Fitting a nanobody to a VRR-NUC domain protein

The surface covered by this nanobody was largely helical, with exposed hydrophobic side chains bordered by charged ones and by a stretch of loop. It belonged to a VRR-NUC domain-containing protein found in metagenomes. Every structure here, and every gain, loss or lack of change, was estimated by computation rather than measured.

Target sequence: MKRKDRFKIRITENNVKRLVKDYLDIKGYFHFPITQGLGAYKGIPDRIAVKNGKTIYIEVKKPGGKQSEHQIKFQVDLERAGGEYILITCFEDLINKII

Starting nanobody: QVQLQESGGGLVQPGGSLRLSCAASGSTSNILFMGWYRQVPGKERELVATISRYGVAYFADSARGRFTISRGNAKNTVYLQMNNLKPEDTAVYYCWSESRDGGFTYTWGQGTQVTVSS

Modelled complex:
């Protein structure tokens, strides 16, 4: 009767990641995902985007998703150093936060 | 400048379908995104669906799986196909676009009423 595994009814984090990629392409950013390995800095966000000499660090979550403690610490440390960190959970975040 | 005109709203029974259309005119080559928001009186407008110029679609949770969004060929028209409609889908539906015009410009249509009722 119910076949929920065949019908995607909620937005996932991967759906938002795809949306971010498309948006950054359309807005003309140079961007790439951050690939983590052994010894990677804890809380490192999902993607870096650069335009007009400005670098932004983009963390992606599904709607309602929360940053981990390590991600919050990363954001605080980055911003204290003058970096720009942006959390994206939905399309509205993109159009409001990434110009 | 971009102008948007919606059509296709109306009255439908629960479980029914409607197809909304939004025709863009003016400086349409500058359009980056088109989509649909809806508003129930006394509440904020909420996103329903968007589609980028590269065809990447996004749906709010309330619409995902029941609605689809598509673009007409060369017509700069966007369609929202709404299936399995429920009373809570009753709202004014607004077409929306974002265009590149010296900066970025948002344009809203006038809205079309969708009513889902027995």
């Amino acid at each position: 009767m119910k076949r929920k595994d065949r019908f995607k009814i909620r937005i996932t984090e991967n759906n938002v990641k795809r949306l971010v990629k498309d948006y950054l392409d359309i807005k003309g950013y140079f961007h790439f995902p951050i690939t983590q390995g052994l010894g990677a800095y804890k809380g490192i966000p999902d993607r870096i985007a650069v335009k007009n000499g400005k670098t932004i660090y983009i963390e992606v979550k599904k709607p309602g998703g929360k940053q981990s403690e390590h991600q919050i610490k990363f954001q605080v440390d980055l911003e204290r150093a003058g970096g720009e960190y942006i959390l994206i959970t939905c399309f509205e975040d993109l159009i409001n936060k990434i110009i | 400048q971009v102008q948007l005109q919606e059509s296709g709203g109306g009255l439908v029974q629960p479980g029914g379908s409607l197809r909304l259309s939004c025709a863009a005119s003016g400086s349409t080559s500058n359009i980056l995104f088109m989509g649909w928001y809806r508003q129930v009186p006394g509440k904020e407008r909420e996103l329903v669906a968007t589609i980028s110029r590269y065809g990447v679609a996004y749906f709010a949770d309330s619409a995902r799986g029941r609605f689809t969004i598509s673009r007409g060929n060369a017509k700069n028209t966007v369609y929202l196909q709404m299936n399995n409609l429920k009373p809570e889908d009753t709202a004014v539906y607004y077409c929306w676009s974002e265009s590149r015009d010296g900066g970025f410009t948002y344009t809203w249509g006038q809205g079309t009423q969708v009513t889902v009722s027995s």

Numbering runs sequentially along each chain, not by an antibody scheme. At the start, binder F33, L47, T50, Y58 and W96 surrounded target F91, while binder L32, F33, R53 and Y54 lay against target I26. Binder S52 hydrogen-bonded to target D22, and binder E98 formed a salt bridge with target K27. Each candidate was made by swapping binder residues in the best design so far, called the reference, and was compared with it.

The first candidate, F33->Y + F104->Y, was computed to be favorable. In CDR1, Y33 kept the contacts of phenylalanine with target Y23, I26 and F91. In CDR3, Y104 stayed against target K27 but no longer reached target I99. Each swap added a hydroxyl to an existing ring, though the contacts did not explain the gain. Both entered the reference.

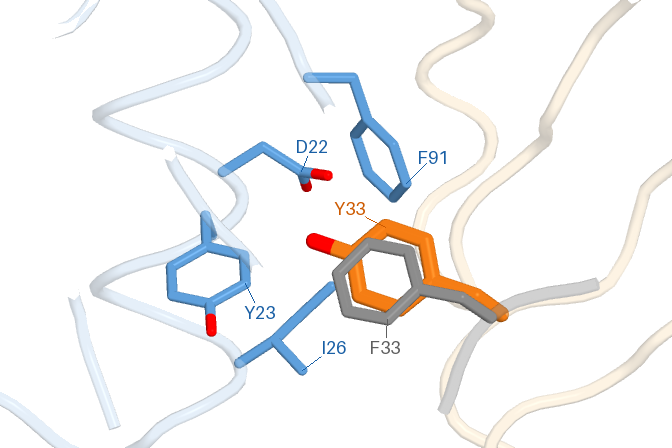
Binder F33->Y is shown with target D22, Y23, I26 and F91, the old side chain in gray, the new in orange and the target residues in blue. These views use one predicted model apiece and draw its polar contacts as dashes; the text counts only contacts that most of the models share.

V56->R, in CDR2, was predicted to be severely damaging. Valine had rested against target R18 and D22, and with arginine no reliable binding position emerged. Arginine can pair with aspartate, but here it may have been too bulky, or repelled by target R18.

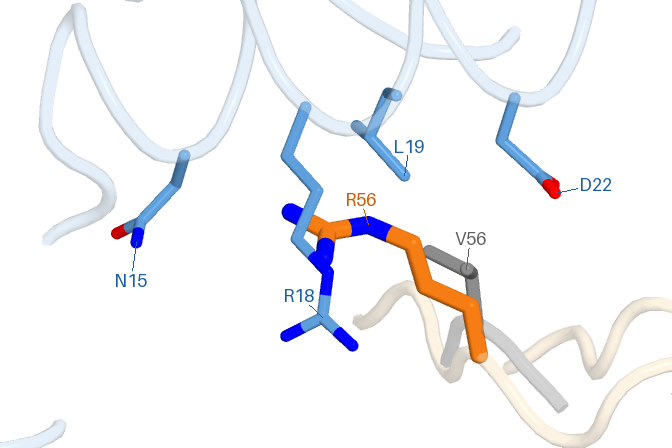
Binder V56->R is overlaid on the earlier pose beside target N15, R18, L19 and D22.

With Y54->S + A57->S + W96->Y + R100->T, the modelled interface deteriorated sharply, and the nanobody could not be placed with confidence. Binder Y54 and W96 had packed against target I26 and F91, respectively, whereas binder A57 and R100 had only grazed target L19 and I26. Shrinking the aromatic side chains may have cost packing, but no single swap could be blamed.

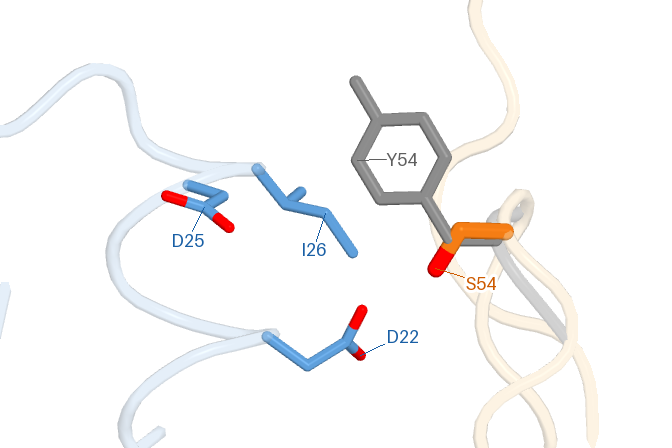
Binder Y54->S is overlaid on the earlier pose near target D22, D25 and I26.

V56->I was computed to be strongly unfavorable. The valine contacts with target R18 and D22 gave way to an uncertain complex. Isoleucine is uncharged and only one carbon larger, which suggested that this charged spot had little tolerance for extra hydrophobic bulk.

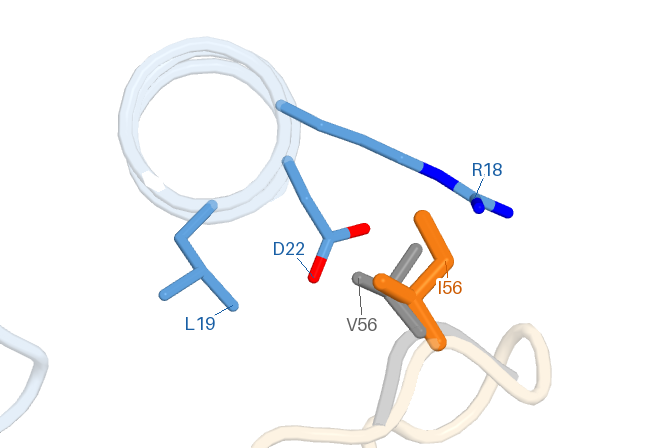
Binder V56->I is superimposed on the earlier pose with target R18, L19 and D22.

The candidate carrying L32->Y was predicted to bind far more weakly. This CDR1 leucine had leaned on target I26, and the variant found no dependable fit. A large, rigid ring may not have suited the space that leucine occupied.

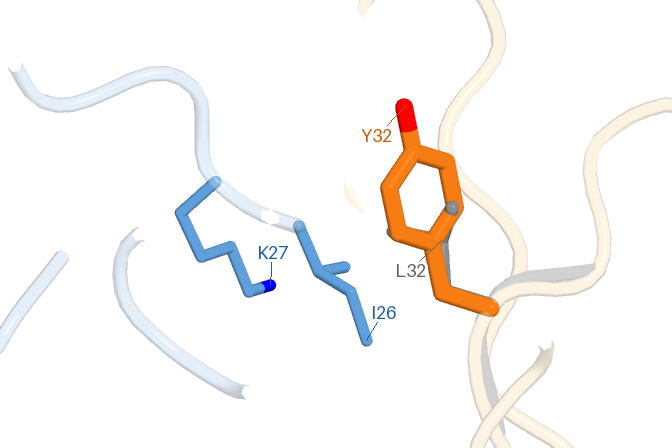
Binder L32->Y is overlaid on the earlier pose beside target I26 and K27.

Y54->N was predicted to be advantageous. The CDR2 tyrosine had packed against target I26, whereas asparagine hydrogen-bonded to target D22, joining binder S52. An amide can donate a hydrogen bond to a carboxylate, which was probably worth more here than the contact made by the ring. The reference now included N54.

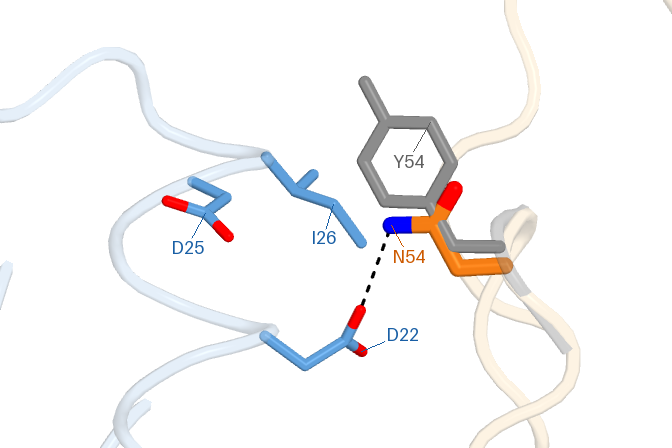
Binder Y54->N appears with target D22, D25 and I26.

W96->M, at the base of CDR3, was computed to be highly unfavorable. Tryptophan had met target F91, and with methionine the arrangement of the complex became uncertain. A slim, flexible chain was probably a poor substitute for a broad aromatic face.

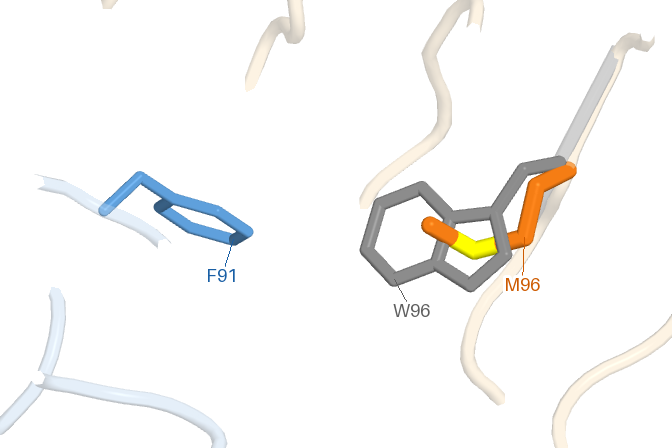
Binder W96->M is superimposed on the earlier pose next to target F91.

The candidate Y33->R + S52->T + N54->K + Y58->H was predicted to bind much more weakly. Binder Y33 had covered target Y23, I26 and F91, binder Y58 had covered target I11, L19, C90 and F91, and binder S52 and N54 had bonded to target D22. No credible complex remained. Hydrophobic and polar contacts were disturbed together, so their effects could not be separated.

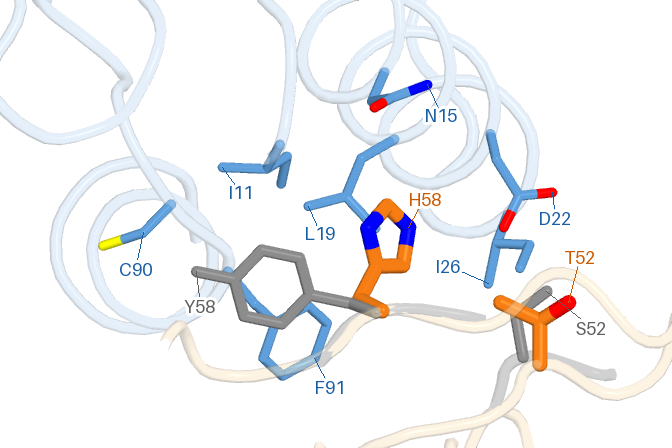
Binder S52->T + Y58->H is overlaid on the earlier pose among target I11, L19, D22, C90 and F91.

T50->L + V56->K was predicted to be very damaging. Binder T50 had touched target F91 and binder V56 target D22, but the variant had no well-defined position. Both swaps enlarged CDR2 side chains already in contact, making crowding a plausible cause.

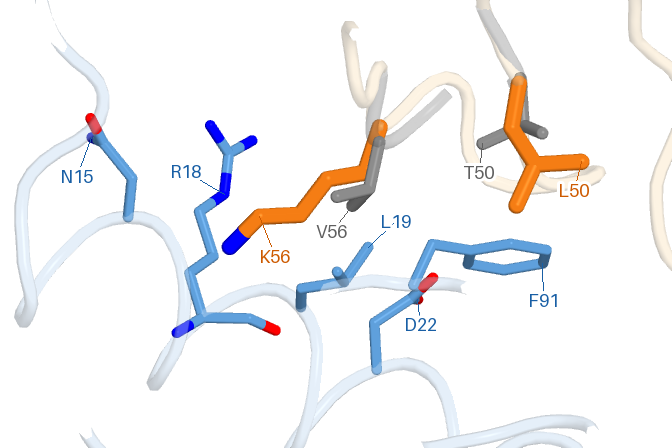
Binder T50->L + V56->K is overlaid on the earlier pose with target R18, L19, D22 and F91.

With R53->K + V56->N + T105->I + Y106->R, the modelled interface improved. Binder K53 preserved the packing against target I26, and position 105 still made no lasting contact. Binder N56 lay against target D22 as valine had, but added a hydrogen bond to it. In CDR3, Y106 had only brushed target I95, whereas R106 packed against it and bonded to its backbone, despite nearing the like charge of target K27. Elsewhere, framework D61 gained contact with target R10 and I11, including a hydrogen bond to the I11 backbone, and binder Y58 lost target C90. The new hydrogen bonds plausibly helped, although no swap was isolated. All four were carried into the reference.

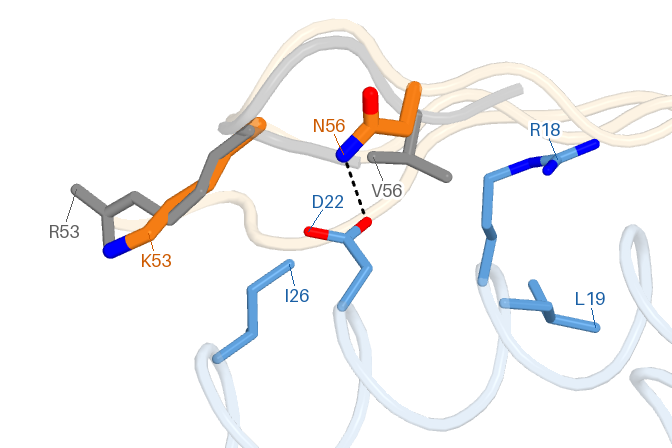
Binder R53->K + V56->N is shown with target R18, L19, D22 and I26.

Y58->W + E98->Q + Y104->F + R106->V was computed to be unfavorable. Binder W58 added target V16 and C90 to the tyrosine's contacts, and binder R100 gained a bond to the backbone of target I26. However, Q98 reduced the salt bridge with target K27 to a hydrogen bond, F104 lacked the bond that Y104 by then made to target K51, and V106 let go of target I95. Binder N54, N56 and D61 also lost interactions. The wider packing apparently did not repay the polar losses.

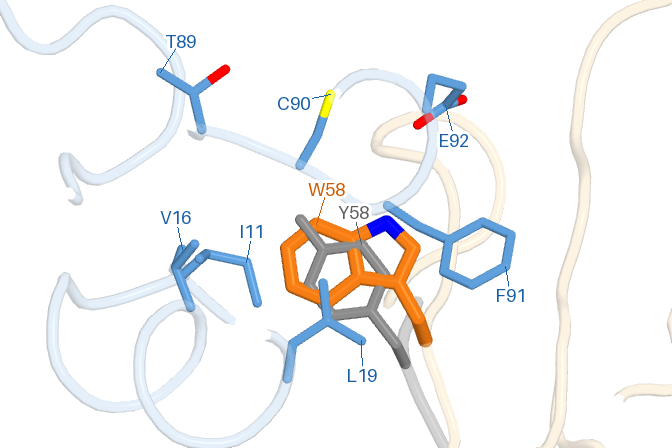
Binder Y58->W appears among target I11, V16, L19, C90 and F91.

T50->L alone was predicted to be severely damaging. Leucine still touched target F91, as threonine had, but binder D61 lost its contact with target R10. The larger side chain may have kept the surrounding surfaces from seating closely, even though it met a hydrophobic partner.

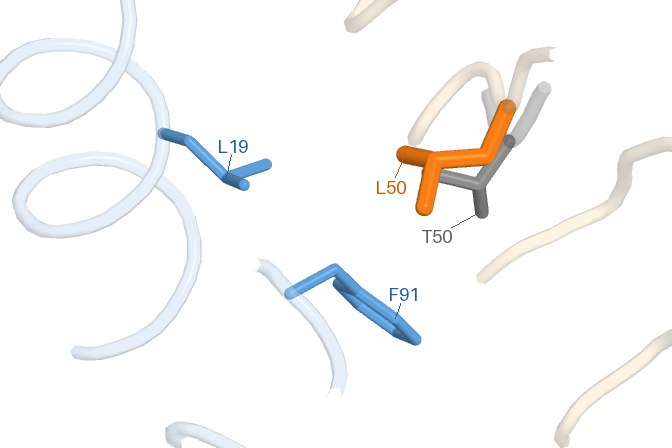
Binder T50->L is shown beside target L19 and F91.

Under T50->A + S52->D, the modelled interface deteriorated greatly. Alanine retained contact with target F91, but D52 lay against target I26 instead of bonding to target D22. The nanobody shifted, and its N54 and N56 also lost their hydrogen bonds to that aspartate. Repulsion between carboxylates was a likely cause, though alanine may have contributed.

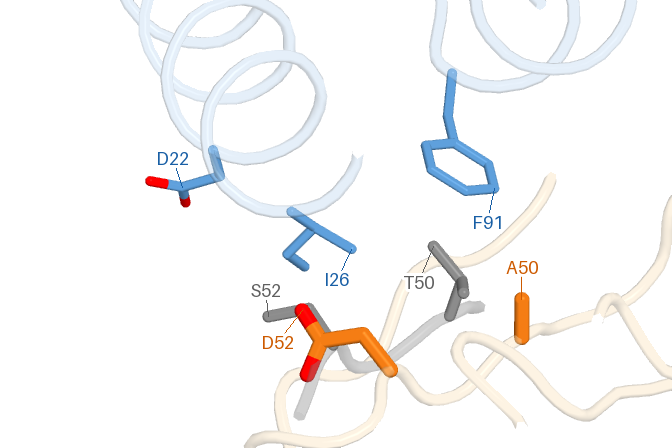
Binder T50->A + S52->D appears with target D22, I26 and F91.

The candidate with the reversion Y33->F was predicted to bind more weakly. Either ring contacted target Y23, I26 and F91, and binder D61 even gained a salt bridge with target R10, so the contacts left the decline unexplained. The single swap did show a computed preference for tyrosine in this reference.

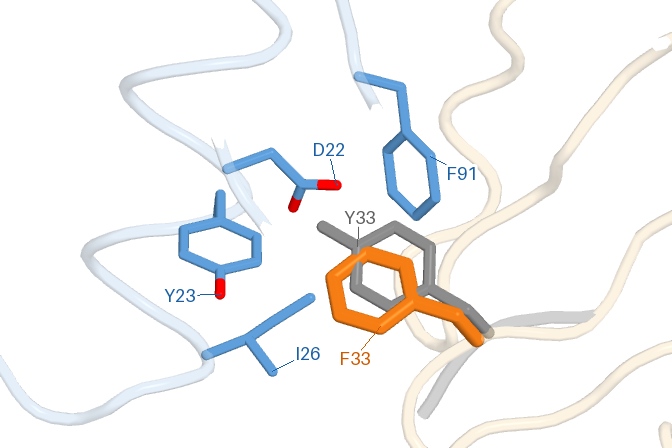
Binder Y33->F is shown among target D22, Y23, I26 and F91.

Y33->Q + N54->D was computed to be strongly unfavorable, and no trustworthy complex emerged. Glutamine removed the ring that had covered target Y23, I26 and F91, while aspartate replaced a hydrogen-bond donor to target D22 with a like charge. Either change could have been responsible.

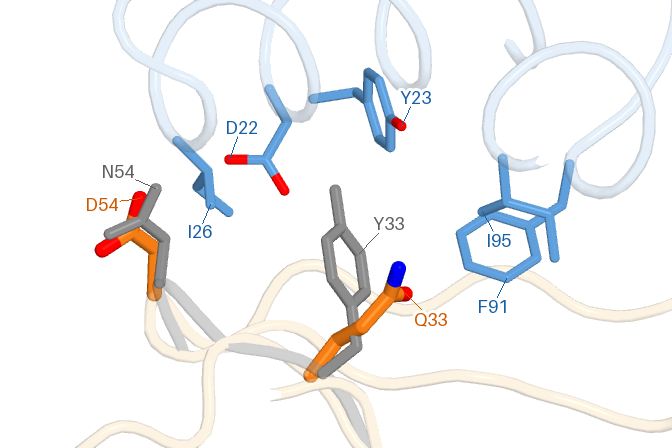
Binder Y33->Q + N54->D is superimposed on the earlier pose with target D22, Y23, I26 and F91.

The candidate Y33->F + N54->Y + D101->G + G102->R was predicted to bind far more weakly. Position 33 kept its contacts, and Y54 touched target I26 but lacked the bond to target D22. CDR3 positions 101 and 102 made no persistent contact before or after. Binder D61 lost its contact with target R10 and its bond to the target I11 backbone, while binder K86 approached the like charge of target K4. Undoing two helpful swaps probably explained part of the decline.

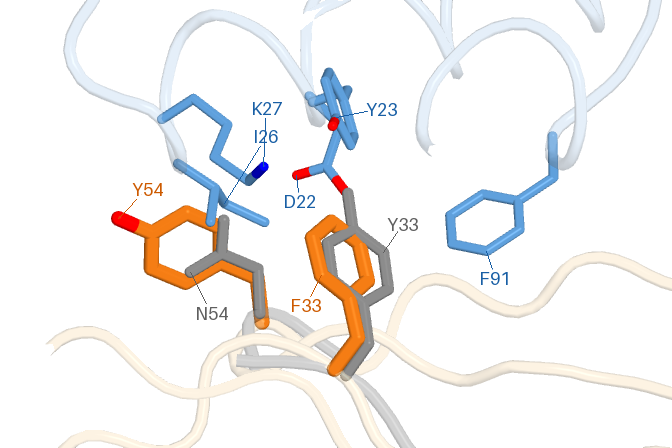
Binder Y33->F + N54->Y appears with target D22, Y23, I26, K27 and F91.

L32->I + Y58->I was predicted to be highly damaging. Binder I32 still met target I26, but I58 retained only target L19, losing I11 and F91. The shorter reach at position 58 seemed the likelier cause, and a new salt bridge from binder D61 to target R10 did not compensate.

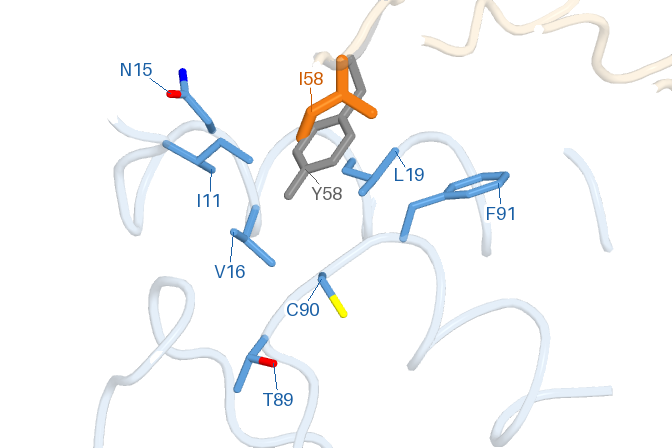
Binder Y58->I is shown among target I11, V16, L19, C90 and F91.

With W96->Y alone, the modelled interface deteriorated. Tryptophan had spanned target F91 and I95 in this reference, whereas tyrosine reached only F91. The penalty was milder than with methionine earlier, suggesting that both aromatic character and ring size mattered.

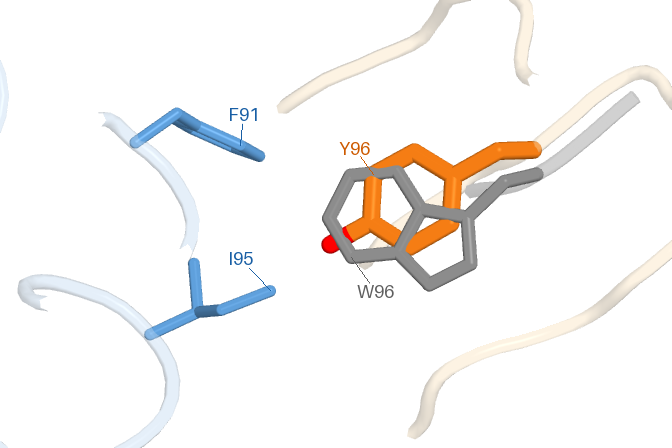
Binder W96->Y appears beside target F91 and I95.

N56->D + F59->I was computed to be very unfavorable. Binder D56 remained against target D22, but a like charge replaced the hydrogen bond, and binder N54 lost contact with target I26. Position 59 only skimmed target I11 in either form, so repulsion at position 56 was the more plausible explanation.

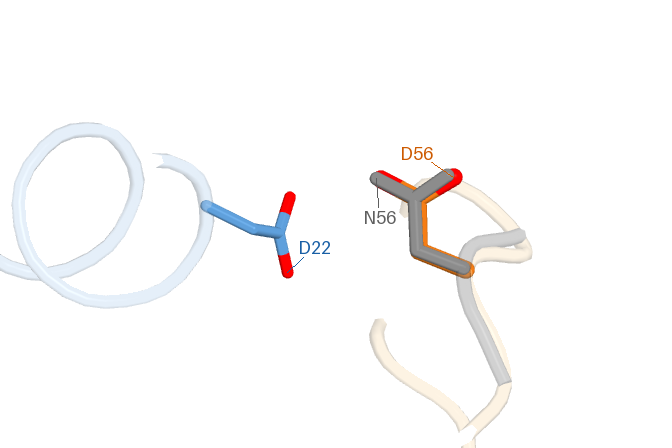
Binder N56->D is shown next to target D22.

The best design was therefore the reference carrying F33->Y + R53->K + Y54->N + V56->N + F104->Y + T105->I + Y106->R. It was predicted to bind much more tightly than the starting nanobody, and its interface was modelled with confidence.

Final nanobody: QVQLQESGGGLVQPGGSLRLSCAASGSTSNILYMGWYRQVPGKERELVATISKNGNAYFADSARGRFTISRGNAKNTVYLQMNNLKPEDTAVYYCWSESRDGGYIRTWGQGTQVTVSS

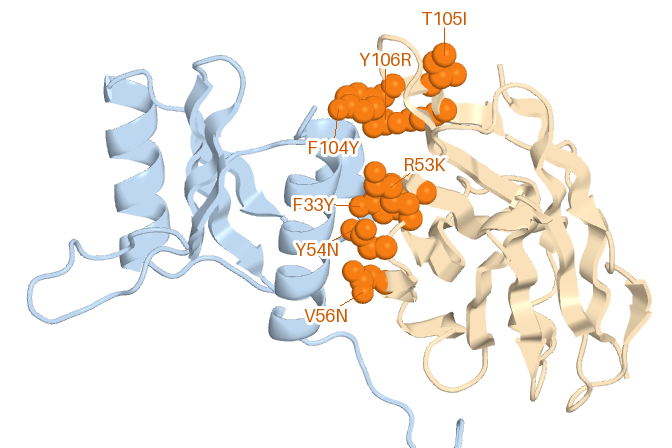
The whole final complex is shown with the target in pale blue, the binder in pale orange and the side chains that differ from the start as orange spheres.

On this target, the predictions favored aromatic cover over the hydrophobic patch around F91. Binder Y33 extended that cover to target Y23 and I26, Y58 to target I11 and L19, and W96 to target I95. Beside these rings, compact binder T50 and aliphatic L32 were preferred to the larger residues tried. Target D22 was best served by small, neutral hydrogen-bond donors at binder positions 52, 54 and 56. At the rim, the favored design paired binder E98 with target K27, Y104 with target K51, and D61 and R106 with the target backbone, although none of these contacts was tested alone.

The predictions argued against leucine at binder position 50, tyrosine at 32, arginine or isoleucine at 56, and smaller replacements for Y33 or W96. On the evidence of combined swaps, they also disfavored losing the ring at position 58 and placing acidic side chains at 52, 54 or 56, where they would face the negative charge of target D22.